# Mutational analysis of a nanobody designed against YunG

The target was the bacterial protein YunG.

Target sequence: MDHVQRKQIYEALIKSWSIETSSKWTIENPAKGQCGVTALVVQDIYGGEIKKTKVRKAWHFYNFIDGQRFDFTEAQFNEKLNYMDIESNREEAFADTNEKQYSMLKKKITKELKLSFDS

Starting nanobody, numbered sequentially along the chain: QVQLVESGGGLVQPGGSLRLSCAASGRTSFFREVWGAAWFRQAPGQGLEAVATIFGEASIAYYADSVKGRFTISRDNSKNTLYLQMNSLRAEDTAVYYCAARETFGGGFKYWGQGTLVTVSS

Folding the sequences together gives this model.
């Protein structure tokens, strides 16, 4: 994922995150509570792996694409993370969200990026 | 090193308008370069409330429900200044208003101004 693509997906995520994609969303911290749902949608679009690390008492999910870490929801934290890069999967990331939140984010990000999944 | 200074506060009647400004110094193009900027407010005896936020190069803006449709956040990169246009002011908008900004990726809002008082009263 090049610098231009990373910026495009990041701005699309900011536009797409809402209280409908996480109950913890706020105007000052739109990434709050979005890590599971975002990891799933990013994997839908770009493939790669989902990995996890422990942040305080909870798992934090993010993406590995072509051997590189992409944590689009890092901004939700006020502290530097210790990335353990523990193997994870869609089932674990989905347990951190629900079907309504996932479907909503997928719908919004697909529209913002002008993507089609009908091939 | 970076200083944020708010101005434009004052006494205004209900239904009136004010424009707050937040000038950045110590770093040219500061508001162009930060990931996010915001206006917060604190009424007497109350907690700090985010009023309006602006994110990214595309200037994606959000508003608290209490001010939506009445307030507009914007920035002027040529003047290195963040603005809050406040219309249809109400008594409950009375507060000290703070300009704030955050770096790209993580860390929360780390840059804060000292505040400007807005009083909405008959």
């Amino acid at each position: 994922m090049d610098h231009v693509q990373r910026k495009q997906i990041y701005e699309a995520l900011i536009k797409s995150w809402s209280i409908e994609t996480s109950s913890k969303w706020t105007i000052e911290n739109p990434a709050k509570g979005q890590c599971g749902v975002t990891a799933l949608v990013v994997q839908d679009i770009y493939g790669g792996e989902i990995k996890k690390t422990k942040v305080r008492k909870a798992w934090h999910f993010y993406n590995f694409i072509d051997g590189q870490r992409f944590d689009f929801t890092e901004a939700q934290f006020n502290e530097k993370l210790n990335y353990m890069d523990i193997e994870s999967n869609r089932e674990e990331a989905f347990a951190d969200t629900n079907e309504k939140q996932y479907s909503m984010l997928k719908k919004k990000i697909t529209k913002e990026l002008k993507l089609s999944f009908d091939s | 090193q970076v200083q944020l200074v708010e101005s434009g506060g004052g006494l205004v009647q209900p239904g009136g308008s004010l424009r707050l400004s937040c000038a950045a110094s110590g770093r040219t193009s500061f508001f162009r370069e930060v990931w996010g900027a915001a206006w917060f407010r604190q009424a007497p005896g109350q907690g700090l409330e985010a009023v309006a936020t602006i994110f990214g190069e595309a200037s994606i803006a959000y508003y608290a429900d209490s001010v939506k449709g009445r307030f507009t956040i914007s920035r002027d990169n040529s003047k290195n200044t963040l603005y809050l246009q406040m219309n249809s002011l109400r008594a409950e908008d009375t507060a000290v208003y703070y300009c704030a900004a955050r770096e790209t990726f993580g860390g929360g809002f780390k840059y804060w101004g000292q505040g400007t008082l807005v009083t909405v009263s008959s």

However plausible they appear, the structures and binding effects described here were computed, and none was measured.

(1) The first variant carried T53W/G106M. In the starting design, the initial template, T53 of CDR2 hydrogen-bonded to the backbone of target I27 and lay against I27 and E28, while G106 of CDR3 grazed target E74, A75 and F77. Predicted binding was much weaker. No reliable binding mode emerged, so the cause was uncertain, although either bulky side chain may have lacked room.

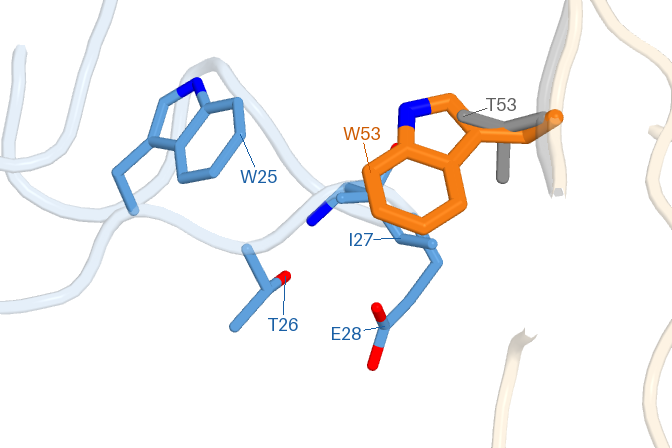
T53W, overlaid on the template's pose near target W25, T26, I27 and E28, with the old side chain gray, the new one orange and target residues blue. In every panel, a dashed line is a polar contact in that particular model; the discussion ignores those that don't recur across predictions.

(2) T53E/E57D/Y62R altered CDR2. Besides the T53 contacts, it involved the salt bridge from E57 to target K7, and Y62, which rested on target W25 and I27 and hydrogen-bonded to the I14 backbone. The calculation strongly disfavored this variant and could not place it with confidence. New charges beside a largely nonpolar patch were a possible cause.

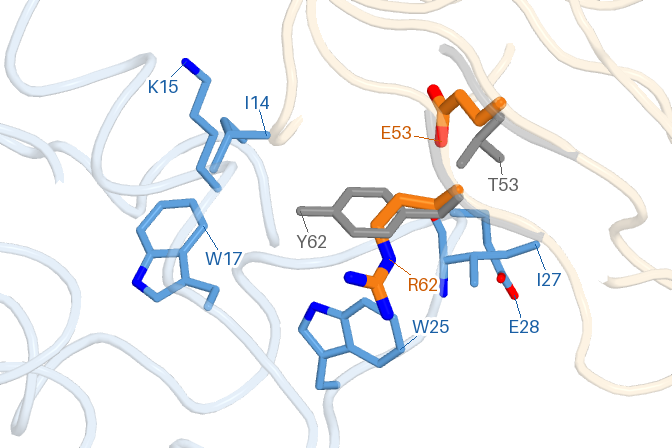
Y62R and T53E, overlaid on the template's pose near target I14, W25, I27 and E28.

(3) F55M/G106A replaced a CDR2 ring lying against target I14 and P30 and added a methyl group to the glycine near target E74, A75 and F77. Predicted binding fell sharply, and the position of the nanobody was uncertain. Flexible methionine may have substituted poorly for a flat ring, or alanine may have strained CDR3.

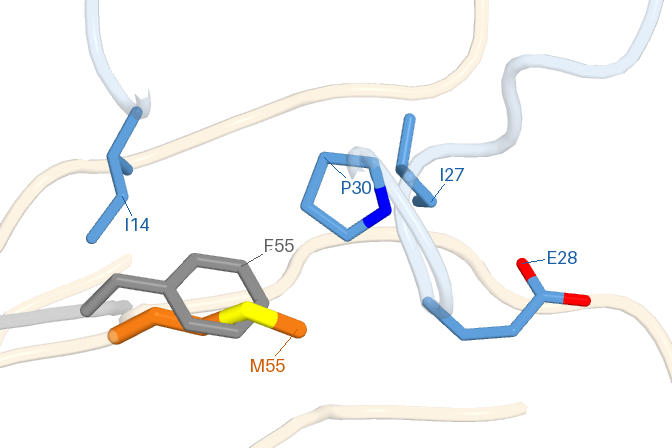
F55M beside target I14, I27, E28 and P30.

(4) Y62K/F109V changed the tyrosine over target W25 and I27 and a CDR3 phenylalanine that contacted target E28. The variant was disfavored by the calculation. K62 reached only I27, V109 made no lasting contact, and binder G107 lost its backbone hydrogen bond to target F77. The loss of aromatic surface at either site probably loosened the fit.

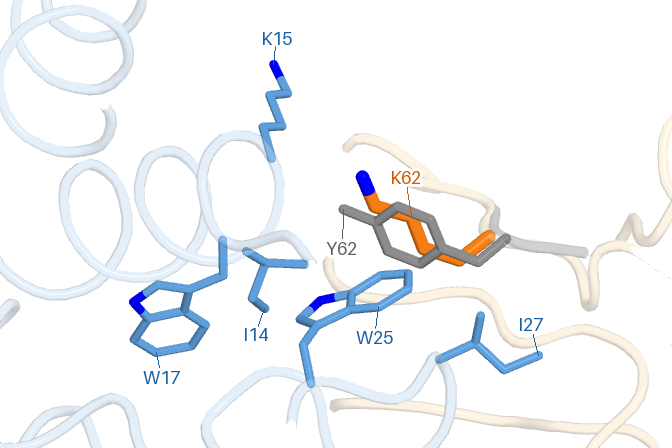
Y62K with target I14, W25 and I27.

(5) F55Y added a hydroxyl to the ring lying against target I14 and P30. Predicted binding was stronger, and this variant became the template. Y55 preserved the packing and hydrogen-bonded to the backbone of target I27, while binder framework residue F40 gained contact with target E28. Tyrosine apparently suited a nonpolar site with an available backbone group at its edge.

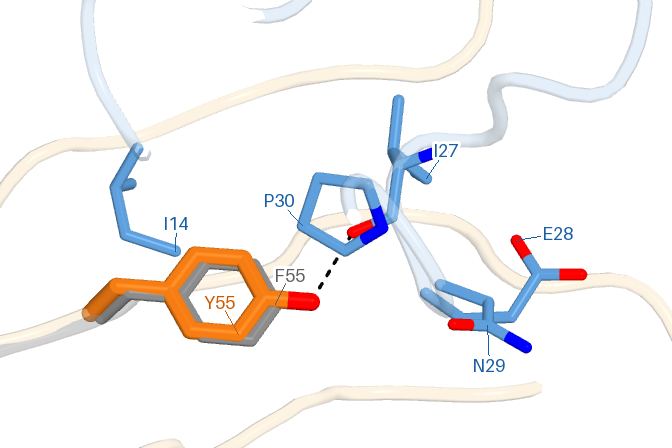
F55Y beside target I14 and the loop from I27 to P30.

(6) G107S gave a side chain to the CDR3 glycine whose backbone paired with that of target F77. Binding was predicted to weaken. The hydrogen bond disappeared and S107 merely brushed target A75, suggesting that the pairing relied on a loop shape more accessible to glycine.

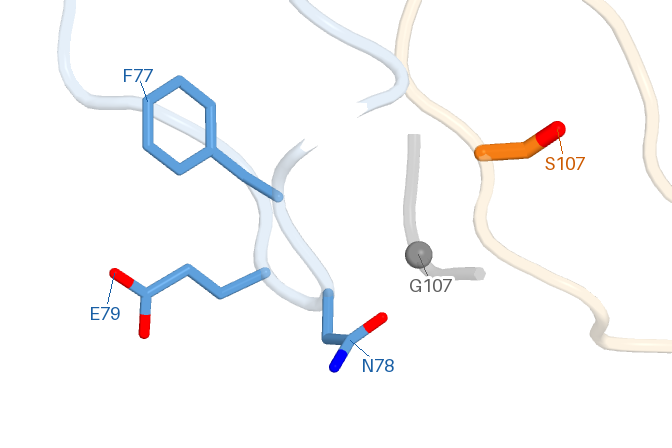
G107S near target F77, N78 and E79.

(7) F105Y modified a CDR3 ring that made only glancing contact with target E74 in the template. Predicted binding was essentially unchanged, and the mutation was not retained. Y105 found no consistent partner, so its hydroxyl presumably added little. Binder W35 gained a hydrogen bond to target Y10 and contact with A75, without net benefit.

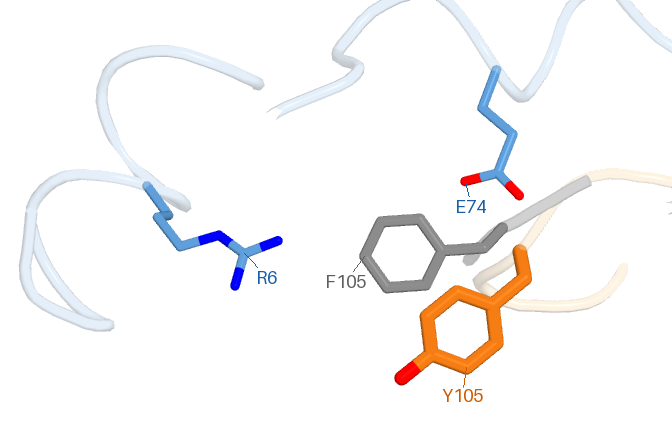
F105Y with target R6 and E74.

(8) G106I placed a branched side chain where glycine had skirted target E74, A75 and F77. The calculation disfavored it, even though I106 lay against E74 and binder Y62 and F105 gained contacts with target I14 and A75, respectively. These contacts did not explain the result, but loop strain or the shielding of an acidic group may have contributed.

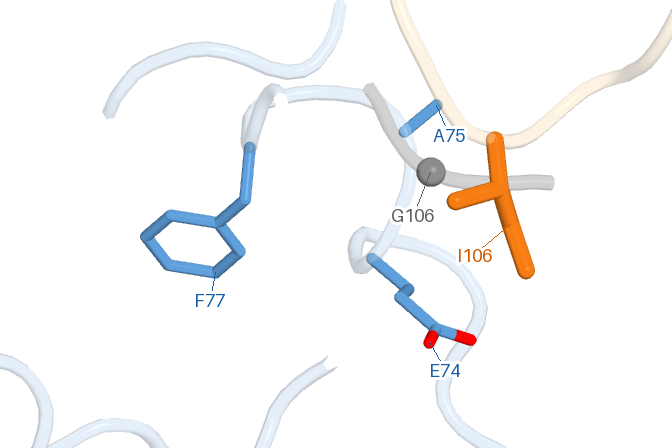
G106I beside target E74, A75 and F77.

(9) Y55H exchanged the tyrosine that contacted target I14, P30 and the I27 backbone for a smaller ring. Weaker binding was predicted. H55 kept the same partners, including the hydrogen bond, so the contacts offered no direct explanation. The more polar histidine may have covered I14 and P30 less effectively.

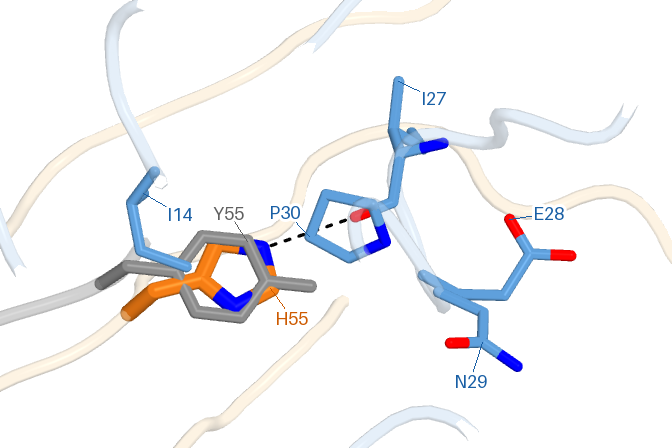
Y55H with target I14, I27 and P30.

(10) W35F/R102L/G107S spanned CDR1 and CDR3. W35 had leaned on target Y10, R102 had hydrogen-bonded to the backbones of target E28 and A75, and G107 had paired with target F77. Predicted binding was far weaker. F35 still met Y10, but L102 had no stable contact, S107 only grazed target F77 and N78, and binder F40 lost E28. Removing the CDR3 hydrogen bonds without replacement was a likely cause.

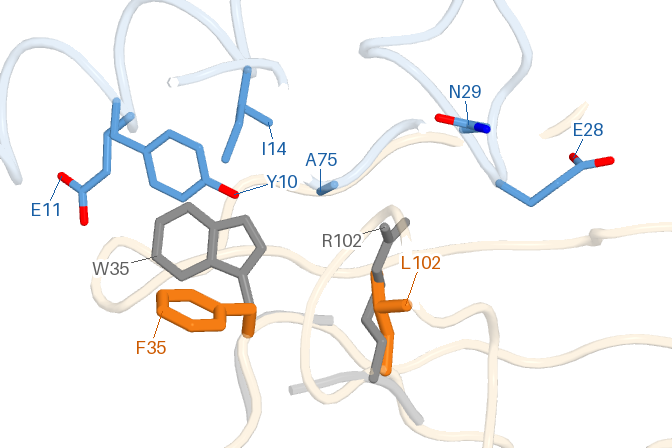
W35F and R102L among target Y10, I14, E28 and A75.

(11) R32E/W35F/T104Y changed the tryptophan against target Y10 together with R32 of CDR1 and T104 of CDR3, neither of which had a steady partner. The calculation favored the combination, which became the template. Y104 lay along target K7 and E11 and hydrogen-bonded to E11, F35 contacted target Y10 and I14, and E32 remained unengaged. Binder F105 also gained target R6 and K7, although binder E57 lost its salt bridge. Better coverage of this target helix probably explained the gain, but the individual contributions were not separated.

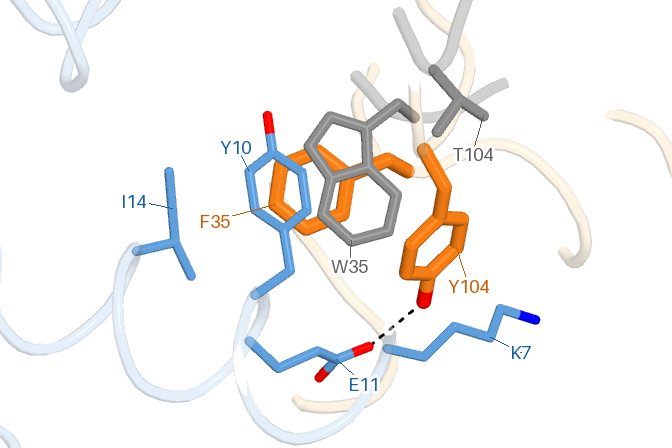
W35F and T104Y with target K7, Y10, E11 and I14.

(12) Y62K/G108P replaced the tyrosine on target W25 and I27 and a CDR3 glycine in marginal contact with target A75 and F77. Predicted binding dropped steeply. K62 kept I27 and hydrogen-bonded to the target K15 backbone but lost W25, while P108 just reached target N78. Binder E57 regained its salt bridge, but Y104 lost its hydrogen bond to target E11. Reduced aromatic packing, a stiffened loop or both could have been responsible.

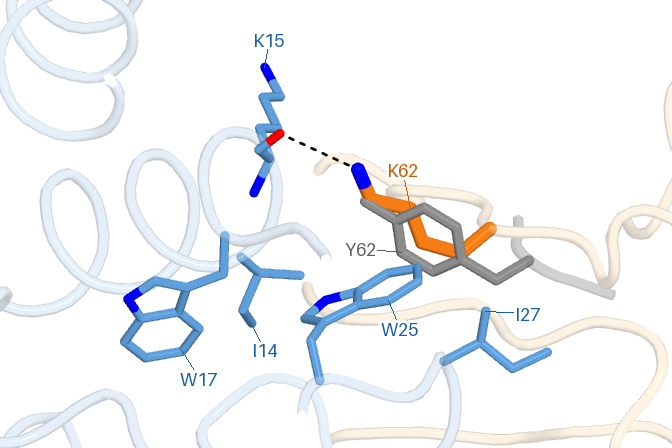
Y62K near target I14, K15, W25 and I27.

(13) R102M/G107S was made in a template where R102 hydrogen-bonded to target Y10 and G107 only skimmed target A75 and F77. Stronger binding was predicted, and both mutations were carried forward. M102 lightly touched A75, while S107 hydrogen-bonded to the backbone of target E79. Binder E57 recovered its salt bridge to target K7, and Y104 extended onto target Y10. Unlike in variants 6 and 10, G107 had no backbone bond to lose and serine found a partner, which may explain the different outcome, although neither mutation was tested alone in this template.

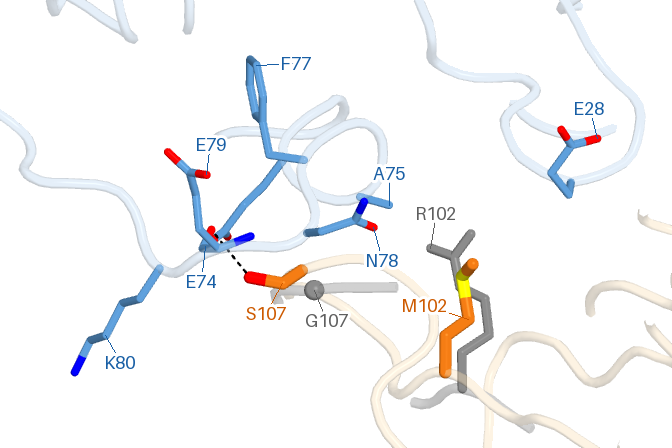
G107S and R102M with target E28, A75, F77 and E79.

(14) Y104T restored the original threonine in place of the ring spanning target K7, Y10 and E11. The reversion was heavily disfavored by the calculation. T104 made no persistent contact, binder F105 lost target K7, and binder G106 lost its backbone hydrogen bond to target A75. This single mutation isolated the importance of Y104, which seemed both to cover the helix and to position neighboring CDR3 residues.

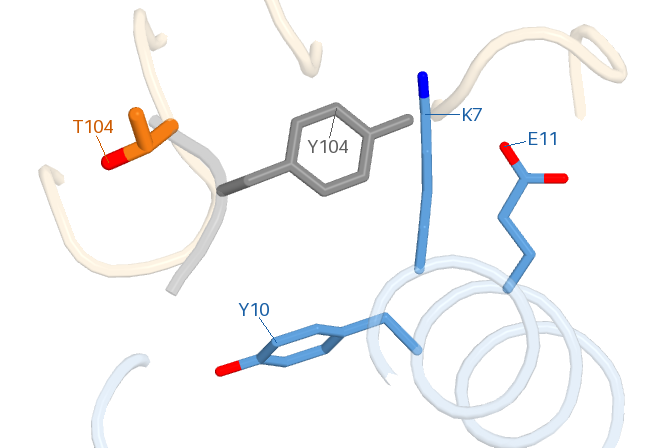
Y104T beside target K7, Y10 and E11.

(15) Y62M/F109K replaced the tyrosine that met target W25, I27 and the I14 backbone, and the phenylalanine against target E28. Predicted binding was weaker. M62 contacted I14, W25 and I27 but lacked the hydrogen bond, and K109 did not engage E28 despite its opposite charge. The bond from binder G106 to target A75 was also lost, and a new one from binder K110 to target N78 apparently did not compensate.

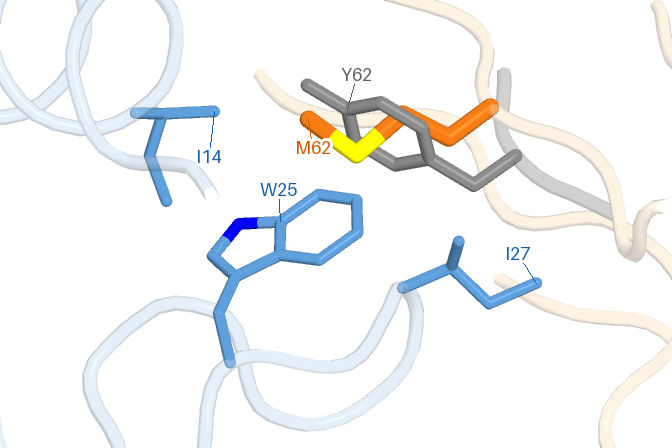
Y62M with target I14, W25 and I27.

(16) Y104T/G106R changed the tyrosine on target K7, Y10 and E11 and the glycine paired with the target A75 backbone. The calculation disfavored this variant. T104 again had no steady partner, while R106 formed a salt bridge with target E74 and binder F105 shifted from target R6 and K7 to I14, W17 and P30. The penalty was smaller than for Y104T alone, so arginine may have offered partial compensation.

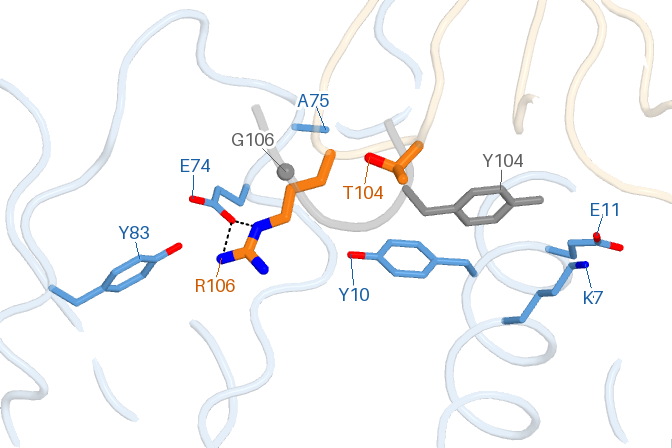
G106R and Y104T among target K7, Y10, E11, E74 and A75.

The best design was variant 13, which differed from the start by R32E/W35F/F55Y/R102M/T104Y/G107S. Its predicted binding was far stronger than that of the starting nanobody, and its interface was modelled with confidence.

Final sequence: QVQLVESGGGLVQPGGSLRLSCAASGRTSFFEEVFGAAWFRQAPGQGLEAVATIYGEASIAYYADSVKGRFTISRDNSKNTLYLQMNSLRAEDTAVYYCAAMEYFGSGFKYWGQGTLVTVSS

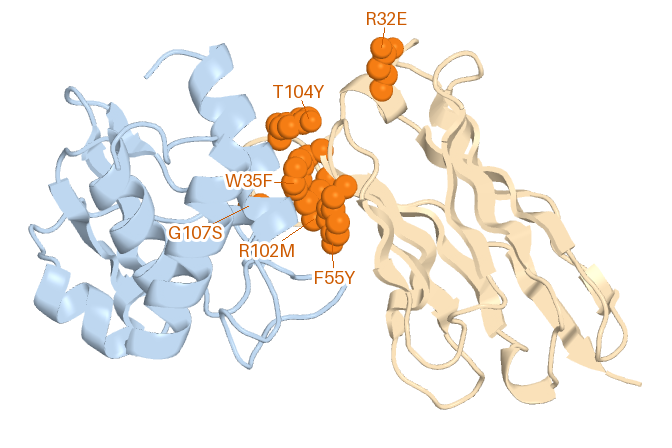
The final complex, with the target pale blue, the binder pale orange and side chains that differ from the start as orange spheres.

Overall, the predictions favored aromatic side chains against the target helix from R6 to K15 and the loop from W25 to P30, especially tyrosines able to pack and hydrogen-bond at once. The evidence was clearest for binder Y104, preferred to threonine, and Y55, preferred to phenylalanine and histidine. Tyrosine brought no advantage at position 105, where it found no partner. Binder F35 and F105 added coverage of the helix, and acidic E57 paired with target K7. Every variant that replaced binder T53, Y62 or F109 was disfavored, although each carried other mutations too.

Along target E74 to E79, the predictions favored small CDR3 residues that hydrogen-bonded to the backbone: glycine at 106 and 108, and serine at 107 only in the later background containing M102 and Y104. They argued against bulk at binder positions 53 and 106, against trading interface rings for charged or flexible side chains, and against giving up a backbone hydrogen bond without a replacement.